The starting design is a 121-residue nanobody (VHH) directed at the small subunit of nitrite reductase (NADH) from Bacillales.

Target sequence: MSVTREMVKVMRLEELKPQIGKEVRVGDESVALFRLSNGEVRAVSNRCPHKNGPLAEGIVSGEFVFCPLHDWKISLTTGEVQKPDDGCIQTYETAVIDGYVYIGGLKEHEKHHPDR

Starting binder: QLQLVESGGGLVQPGGSLRLSCAASGFSLTDDDMAWVRQPHGKGLEYIATINAGDGSTWYSDSVKGRFTISRDNAKNTLYLQMNSLKPEDTAMYYCARLEPLSPDLIEVYKGQGTQVTVSS

Here is the predicted structure of the unmutated complex.
Amino acid sequence: MSVTREMVKVMRLEELKPQIGKEVRVGDESVALFRLSNGEVRAVSNRCPHKNGPLAEGIVSGEFVFCPLHDWKISLTTGEVQKPDDGCIQTYETAVIDGYVYIGGLKEHEKHHPDR
Amino acid sequence: QLQLVESGGGLVQPGGSLRLSCAASGFSLTDDDMAWVRQPHGKGLEYIATINAGDGSTWYSDSVKGRFTISRDNAKNTLYLQMNSLKPEDTAMYYCARLEPLSPDLIEVYKGQGTQVTVSS
Repeated sequence: MSVTREMVKVMRLEELKPQIGKEVRVGDESVALFRLSNGEVRAVSNRCPHKNGPLAEGIVSGEFVFCPLHDWKISLTTGEVQKPDDGCIQTYETAVIDGYVYIGGLKEHEKHHPDR
Repeated sequence: QLQLVESGGGLVQPGGSLRLSCAASGFSLTDDDMAWVRQPHGKGLEYIATINAGDGSTWYSDSVKGRFTISRDNAKNTLYLQMNSLKPEDTAMYYCARLEPLSPDLIEVYKGQGTQVTVSS
């Protein structure tokens, strides 16, 4: 009936400007935060799959980020690398509460993960 | 026992309106911040509106700001989401959620079972 999930406060929403990603650390993980043009917040692993390029420094277009090292195009919604490249990154749940951005746990994205 | 029961979903045409309700039991809506969360089919959860437990201040995602209004009736222990100017992209399962603080930087989220909203011709 009810489903519980822990969420960690990471920054004020006003610090997250559209099109400019921000890196935050959640435990030992480096997370890239983005605010999309429709106002939605996205959180993904900050490490591009191919050479750990820092995705928070990437250019954002629509729901995609382009890795600053080799321009791999990655969906901020699904975490999937777009053709012709291949791979995926971890996505995280987000919330905004009282002007603060929160990030939720790692492993609930299997419902969207492209394993078949 | 703690329960959150959403209702008021349905089929509506683009441009239409719906009002969702969330009946809470086992706690008071003023105990913790509350939220509306939606999940389009095959996609992740999106937190779209929140209301502060104390002063009732609200926040909205940019995707719904200006079109949706979160509110509560503390006497009925019921949370509401007024949805106006609905678009096909608003189609999703809508959940209400209780946001319980565990520490200054950590919350635990309890959500109900949801009510379906479908915006289509």

Every structure and verdict here comes from computation, and none from measurement. Residues are numbered sequentially along each chain, not by an antibody scheme.

The binder lies alongside a strand near the target's N-terminus, with binder Asp105, Ile107, Val109 and Lys111 making backbone hydrogen bonds to target Lys9, Met7, Arg5 and Val3, respectively. Binder Tyr47, Trp59 and Leu99 meet another patch, around target Ala95, Val96 and Ile97. Each candidate is made from the best design so far, called the template, and judged against it.

## Candidate 1

Q: Would Ser57Asn likely compromise the binder's hold on the target?

A: Unlikely; the predicted hold stays about the same. Neither serine nor asparagine keeps in contact with the target, which may explain the indifference. Binder Leu99 loses its packing against target Ile97 at no evident cost. The template is unchanged.

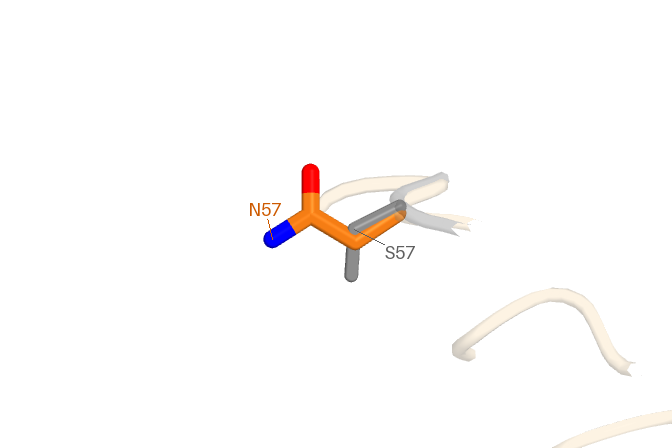
Ser57Asn, with the old binder laid onto the new pose, shows the old side chain in gray and the new in orange, while target residues, blue in other close-ups, are too distant to draw. Only one of the repeated predictions is pictured each time, with dashes for its possible hydrogen bonds; the text goes by what most predictions agree on, which may be fewer bonds.

## Candidate 2

Q: Does Ser57Thr strengthen the modelled binding?

A: No, predicted binding stays roughly where it was. Threonine adds a methyl group but finds no lasting partner, and binder Leu99 again eases off target Ile97. The template keeps Ser57.

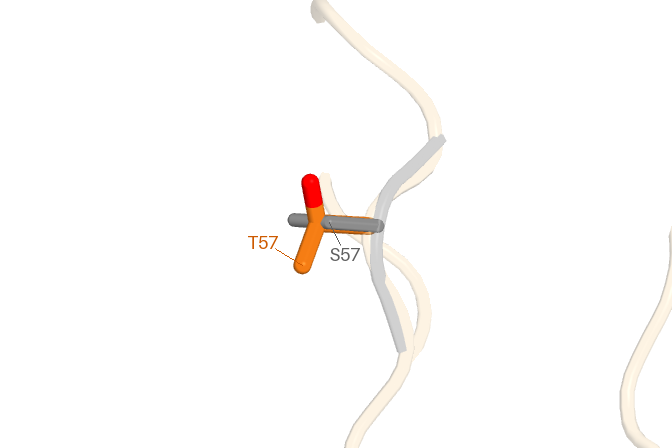
Ser57Thr, with the old binder laid onto the new pose and no target residue near enough to draw.

## Candidate 3

Q: Should the Val109Asn variant be considered a downgrade from the template?

A: Yes, a large predicted downgrade. Valine bonds to target Arg5 through the backbone and also rests against it, whereas the asparagine variant cannot be placed reliably. Valine's branched, nonpolar side chain favors strand geometry, so a polar amide probably undermines both shape and packing. Valine stays.

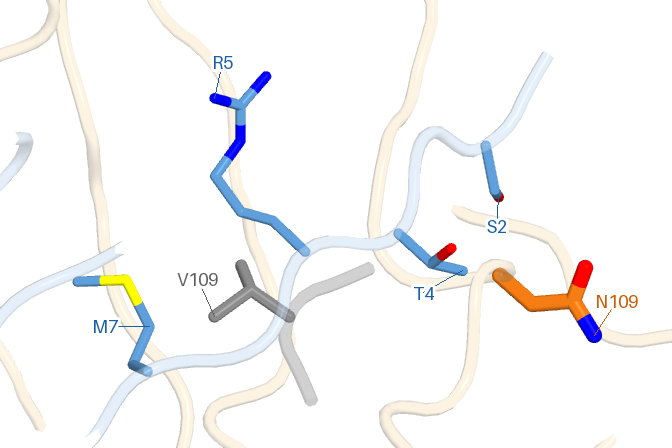
Val109Asn, laid onto the template's pose, beside target Ser2, Thr4, Arg5 and Met7.

## Candidate 4

Q: What is the verdict on Thr50Asp: a help, a hindrance, or neither?

A: A severe hindrance to predicted binding. Threonine only grazes target Val96 and Ile97, and with aspartate no dependable binding arrangement emerges. A negative charge may be poorly tolerated beside these nonpolar residues and the acidic target Asp98. The substitution is dropped.

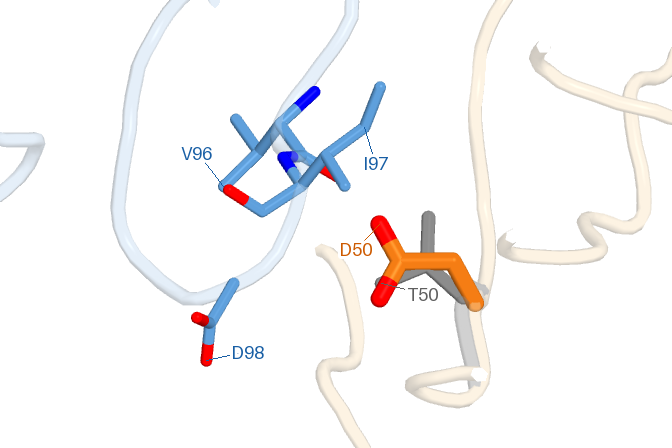
Thr50Asp, laid onto the template's pose, near target Val96, Ile97 and Asp98.

## Candidate 5

Q: Does Asn52Asp weaken predicted binding?

A: Yes, it does. Asparagine has no persistent target contact, yet the variant's position on the target becomes uncertain. No lost contact explains this, though the new carboxylate could repel nearby target Asp98. The template keeps Asn52.

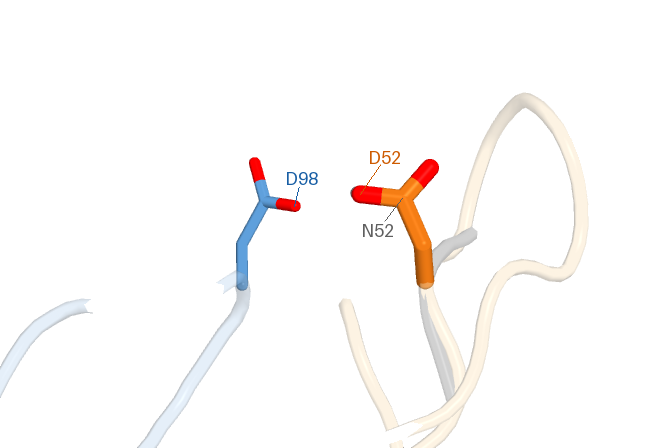
Asn52Asp, laid onto the template's pose, near target Asp98.

## Candidate 6

Q: Would Asp33Ala with Leu102Pro likely compromise the binder's hold?

A: Yes, the pair is predicted to loosen it. In the template, binder Asp33 brushes target Ile97 and binder Leu102 leans on target Glu6; the variant has no trustworthy placement. Proline may distort the binder's loop, but the effects of the two substitutions cannot be separated. Neither is kept.

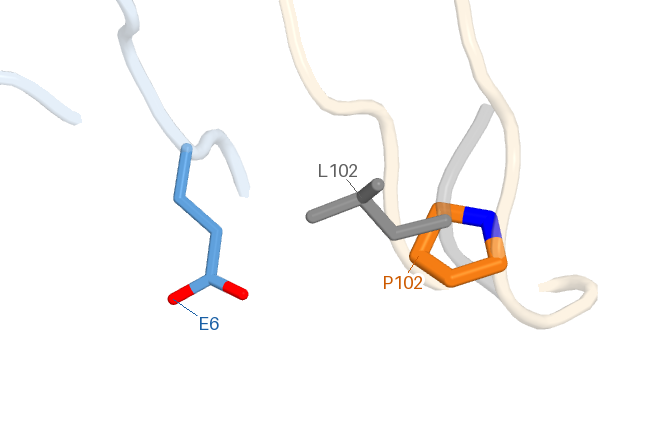
Leu102Pro beside target Glu6.

## Candidate 7

Q: Does Val109Ile strengthen the modelled binding?

A: Yes, it is predicted to strengthen binding. Isoleucine retains the backbone hydrogen bond to target Arg5, while its packing shifts from Arg5 to target Met7. The extra carbon plausibly reaches a well-matched nonpolar partner while preserving a strand-friendly shape. The gain comes even though binder Leu45, Leu99 and Glu108 lose their packing against target Glu93, Ile97 and Thr4, respectively. This candidate becomes the template.

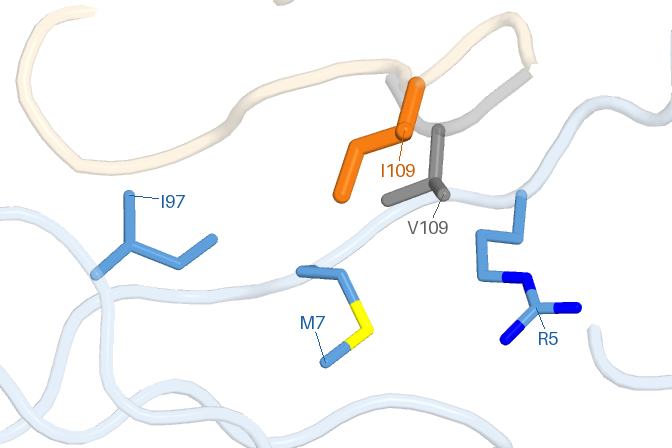
Val109Ile among target Arg5, Met7 and Ile97.

## Candidate 8

Q: Should Trp59Lys be considered a downgrade from the template?

A: Yes, a predicted downgrade. In this template, tryptophan spreads across target Val96, Ile97, Asp98 and Gly99, where a strand runs into a loop. Lysine meets only Asp98, and its opposite charge apparently cannot replace the broad ring. Binder Glu108 regains contact with target Thr4, but the candidate is set aside.

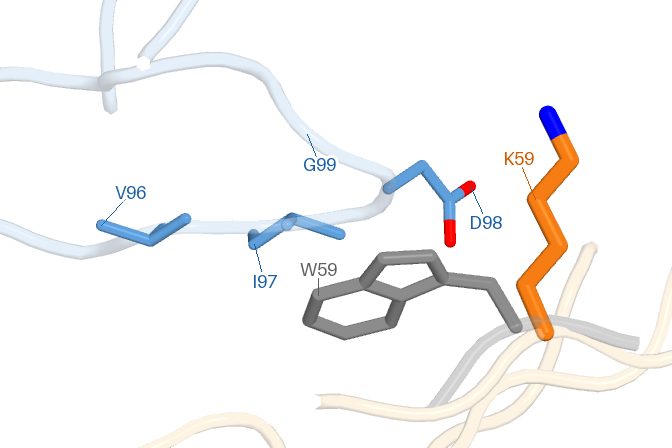
Trp59Lys against target Val96, Ile97, Asp98 and Gly99.

## Candidate 9

Q: Is Trp59Gln a help, a hindrance, or neither?

A: A hindrance, by prediction. Tryptophan's coverage of target Val96 through Gly99 shrinks to a glancing touch on Asp98, although binder Glu108 again picks up target Thr4. A slim, polar side chain seems inadequate here whether charged or neutral. Tryptophan stays.

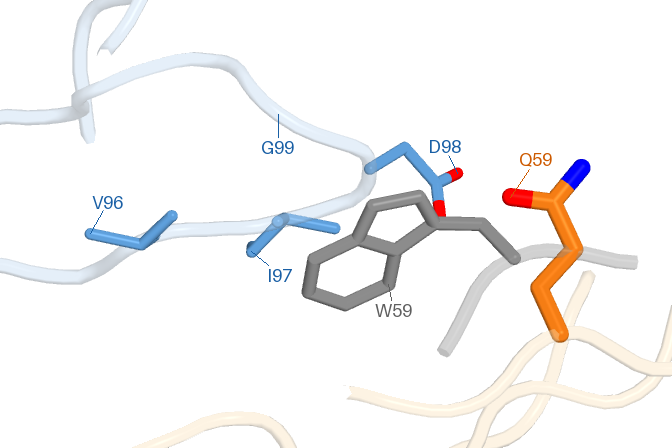
Trp59Gln beside the target stretch from Val96 to Gly99.

## Candidate 10

Q: Does Ile109Ser weaken predicted binding?

A: Yes, greatly. Isoleucine supplies a backbone bond to target Arg5 and nonpolar contact with target Met7; with serine, no convincing complex is found. Small and polar, serine probably offers too little packing to steady the strand pairing. The template keeps Ile109.

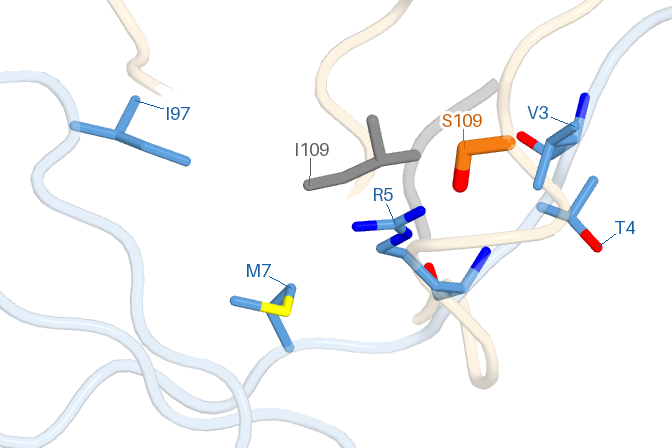
Ile109Ser, laid onto the template's pose, near target Val3, Thr4, Arg5, Met7 and Ile97.

## Candidate 11

Q: Would Tyr110Phe likely compromise the binder's hold?

A: Unlikely; the computed hold is much the same. Tyrosine lies against target Thr4, whereas phenylalanine lies against target Ser2, and binder Glu108 gains contact with Thr4. The tyrosine hydroxyl therefore looks dispensable, but removing it brings no advantage, so Tyr110 remains.

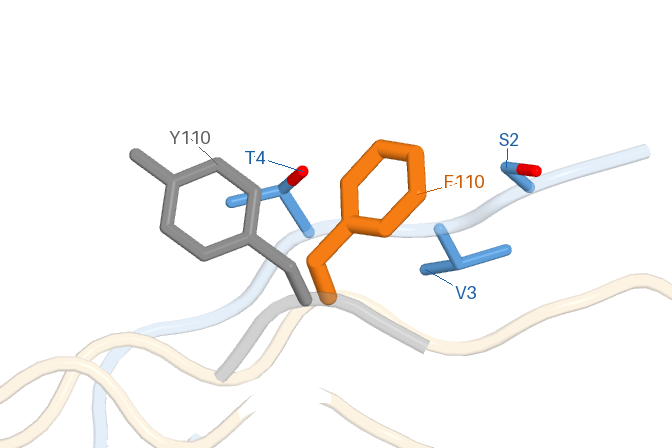
Tyr110Phe alongside target Ser2, Val3 and Thr4.

## Candidate 12

Q: Do Leu102Tyr and Tyr110Thr together strengthen the modelled binding?

A: No, predicted binding gets weaker. Binder Tyr102 only skims target Glu6, where leucine sat snugly, while binder Thr110 keeps contact with target Thr4 and adds a hydrogen bond to it. Elsewhere, binder Leu45, Leu106 and Glu108 gain packing and Glu108 moves clear of target Glu6, but binder Trp59 loses target Ile97. The new contacts evidently do not ensure a better design, and neither substitution can be blamed alone. Both are dropped.

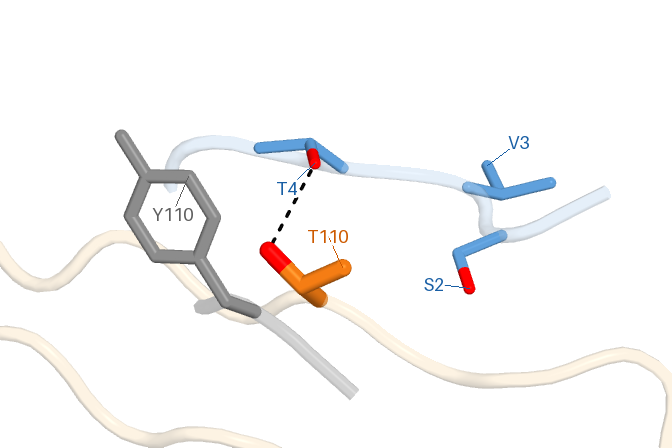
Tyr110Thr alongside target Ser2, Val3 and Thr4.

## Candidate 13

Q: Does the Trp59Pro variant count as a downgrade from the template?

A: Yes, it is computed to be one. Proline sustains none of tryptophan's contacts with target Val96 through Gly99. It may also strain the backbone, but loss of the large ring is the explanation that fits lysine and glutamine too. The template stands.

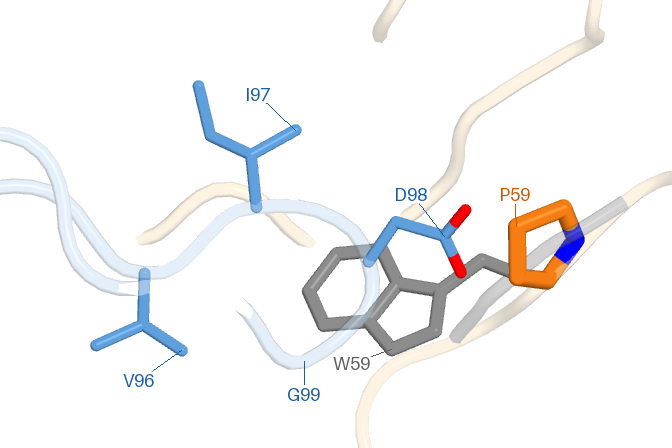
Trp59Pro with target Val96, Ile97, Asp98 and Gly99.

## Candidate 14

Q: What is the verdict on Pro101Lys: a help, a hindrance, or neither?

A: A help to predicted binding. Neither proline nor lysine holds a contact with the target, so direct interactions do not explain it. Binder Glu108 gains packing against target Thr4, perhaps because the loop settles differently without the rigid proline. Lys101 joins Ile109 in the template.

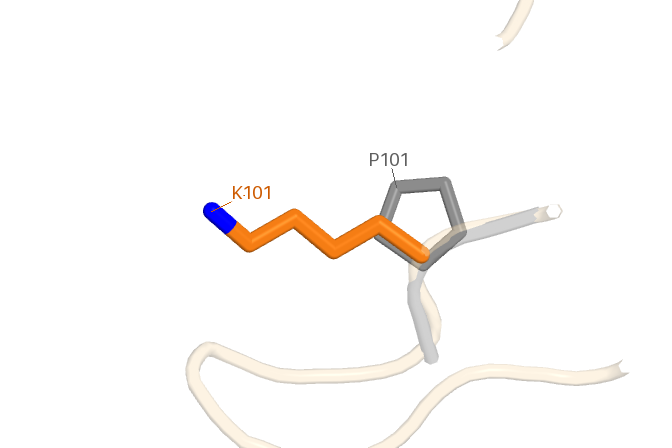
Pro101Lys, with no target residue close enough to draw.

## Candidate 15

Q: Does Ile109Asn weaken predicted binding?

A: Yes, sharply. The template's isoleucine bonds to the backbone of target Arg5 and nestles against target Met7, but the variant finds no reliable seat. As when it replaced valine, asparagine seems too polar and too poor a strand former for this site. Isoleucine stays.

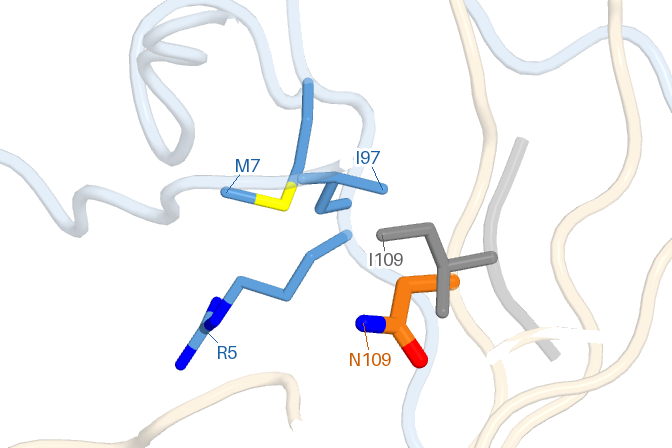
Ile109Asn among target Arg5, Met7 and Ile97.

## Candidate 16

Q: Would Leu99Trp with Tyr110Phe likely compromise the binder's hold?

A: Yes, the predicted hold suffers badly. Binder Leu99 lightly touches target Ile97, and binder Tyr110 covers target Ser2 and Thr4; with both replaced, the complex cannot be modelled with confidence. Tyr110Phe alone was neutral on an earlier template, so suspicion falls on crowding by tryptophan, although Leu99Trp is not tested separately. Neither is kept.

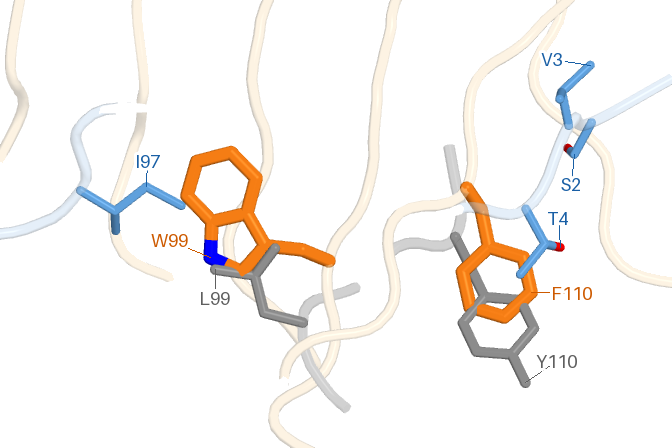
Tyr110Phe and Leu99Trp with target Ser2, Val3, Thr4 and Ile97.

## Candidate 17

Q: Do Asp105Tyr and Glu108Arg together strengthen the modelled binding?

A: Yes, binding is predicted to strengthen. Binder position 105 keeps its backbone hydrogen bond with target Lys9. At 108, glutamate touched target Thr4 and Glu6, bringing like charges together; arginine gives up Thr4 but forms a salt bridge with Glu6. Binder Ile109 also gains packing against target Arg5, and binder Gln113 hydrogen-bonds to the backbone of target Met1. Turning repulsion into attraction is a plausible cause, but neither substitution is isolated. Both enter the template.

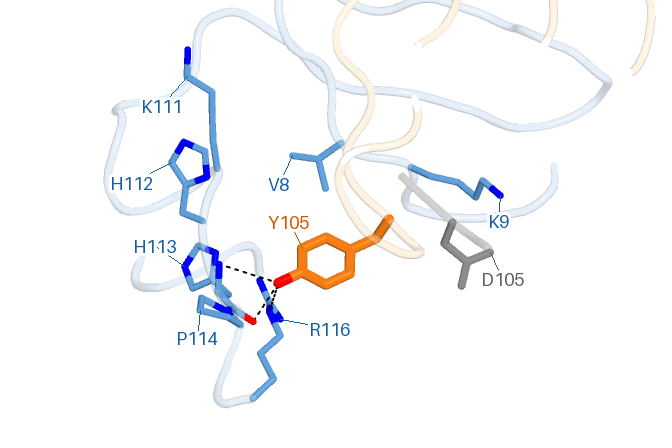
Asp105Tyr near target Val8, Lys9, Lys111, His112, His113, Pro114 and Arg116.

## Candidate 18

Q: Should Ile107Leu with Ile109His be considered a downgrade from the template?

A: Yes, a steep predicted downgrade. Both positions keep their backbone bonds, but binder Leu107 packs only against target Tyr102, losing its packing with Met7, and binder His109 no longer rests against target Arg5 or Met7. The bond from binder Gln113 to target Met1 also disappears. Backbone pairing appears insufficient without side-chain support around Met7. The pair is discarded.

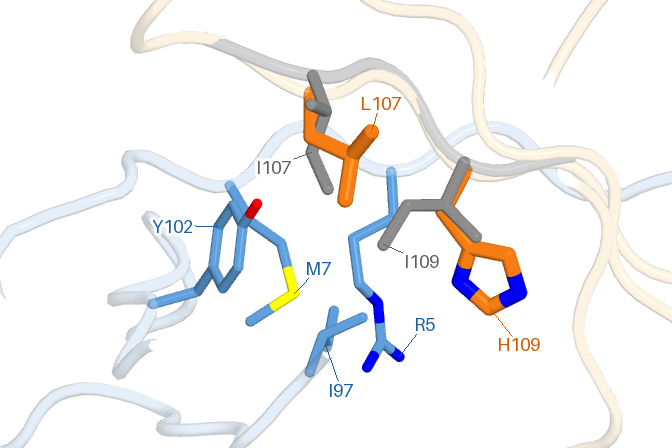
Ile107Leu and Ile109His with target Arg5, Met7, Ile97 and Tyr102.

## Candidate 19

Q: Is Ile107Leu alone a help, a hindrance, or neither?

A: Neither, really, by prediction. Leucine keeps the backbone bond to target Met7 and the contact with target Tyr102. It gives up packing against Met7, and binder Ile109 loses its packing against target Arg5, with little consequence. This points to histidine, alone or in combination with leucine, as the source of the previous candidate's decline. The template keeps Ile107.

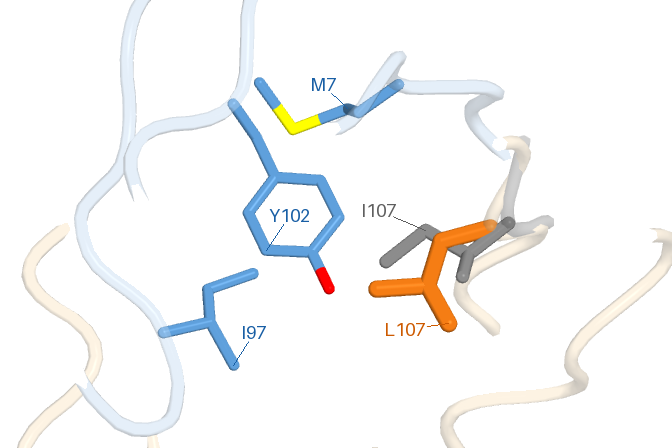
Ile107Leu beside target Met7, Ile97 and Tyr102.

## What this target wants

The best design is candidate 17, which carries Val109Ile, Pro101Lys, Asp105Tyr and Glu108Arg. It ranks far above the start in the predictions, and its interface is modelled with confidence.

Final binder: QLQLVESGGGLVQPGGSLRLSCAASGFSLTDDDMAWVRQPHGKGLEYIATINAGDGSTWYSDSVKGRFTISRDNAKNTLYLQMNSLKPEDTAMYYCARLEKLSPYLIRIYKGQGTQVTVSS

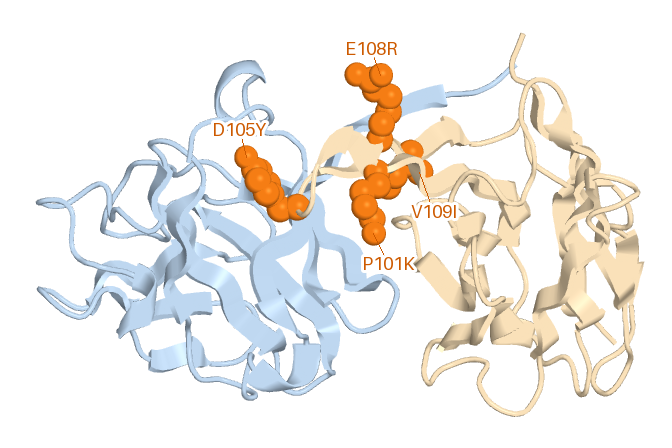
The whole final complex, with the target in pale blue, the binder in pale orange and the side chains that differ from the start as orange spheres.

The predictions favor a binder strand whose positions 105, 107, 109 and 111 pair with the backbone of target Lys9, Met7, Arg5 and Val3. Binder position 109 calls for a branched, nonpolar side chain, preferably isoleucine, which reaches target Met7. There is more latitude at binder 107, which accepts isoleucine or leucine against target Tyr102, and at binder 110, which accepts tyrosine or phenylalanine. Arginine at 108, facing target Glu6, is favored in company with tyrosine at 105, and lysine is preferred to proline at 101.

On the other patch, the predictions favor a broad tryptophan ring at binder 59 over target Val96 through Gly99, while binder Tyr47, never varied, rests against target Ala95 and Ile97. In the binder, they argue against polar residues at 109, smaller side chains at 59 and aspartate at 50 or 52. Added bulk at 99 and replacement of Leu102 also look risky, though that evidence comes only from paired substitutions.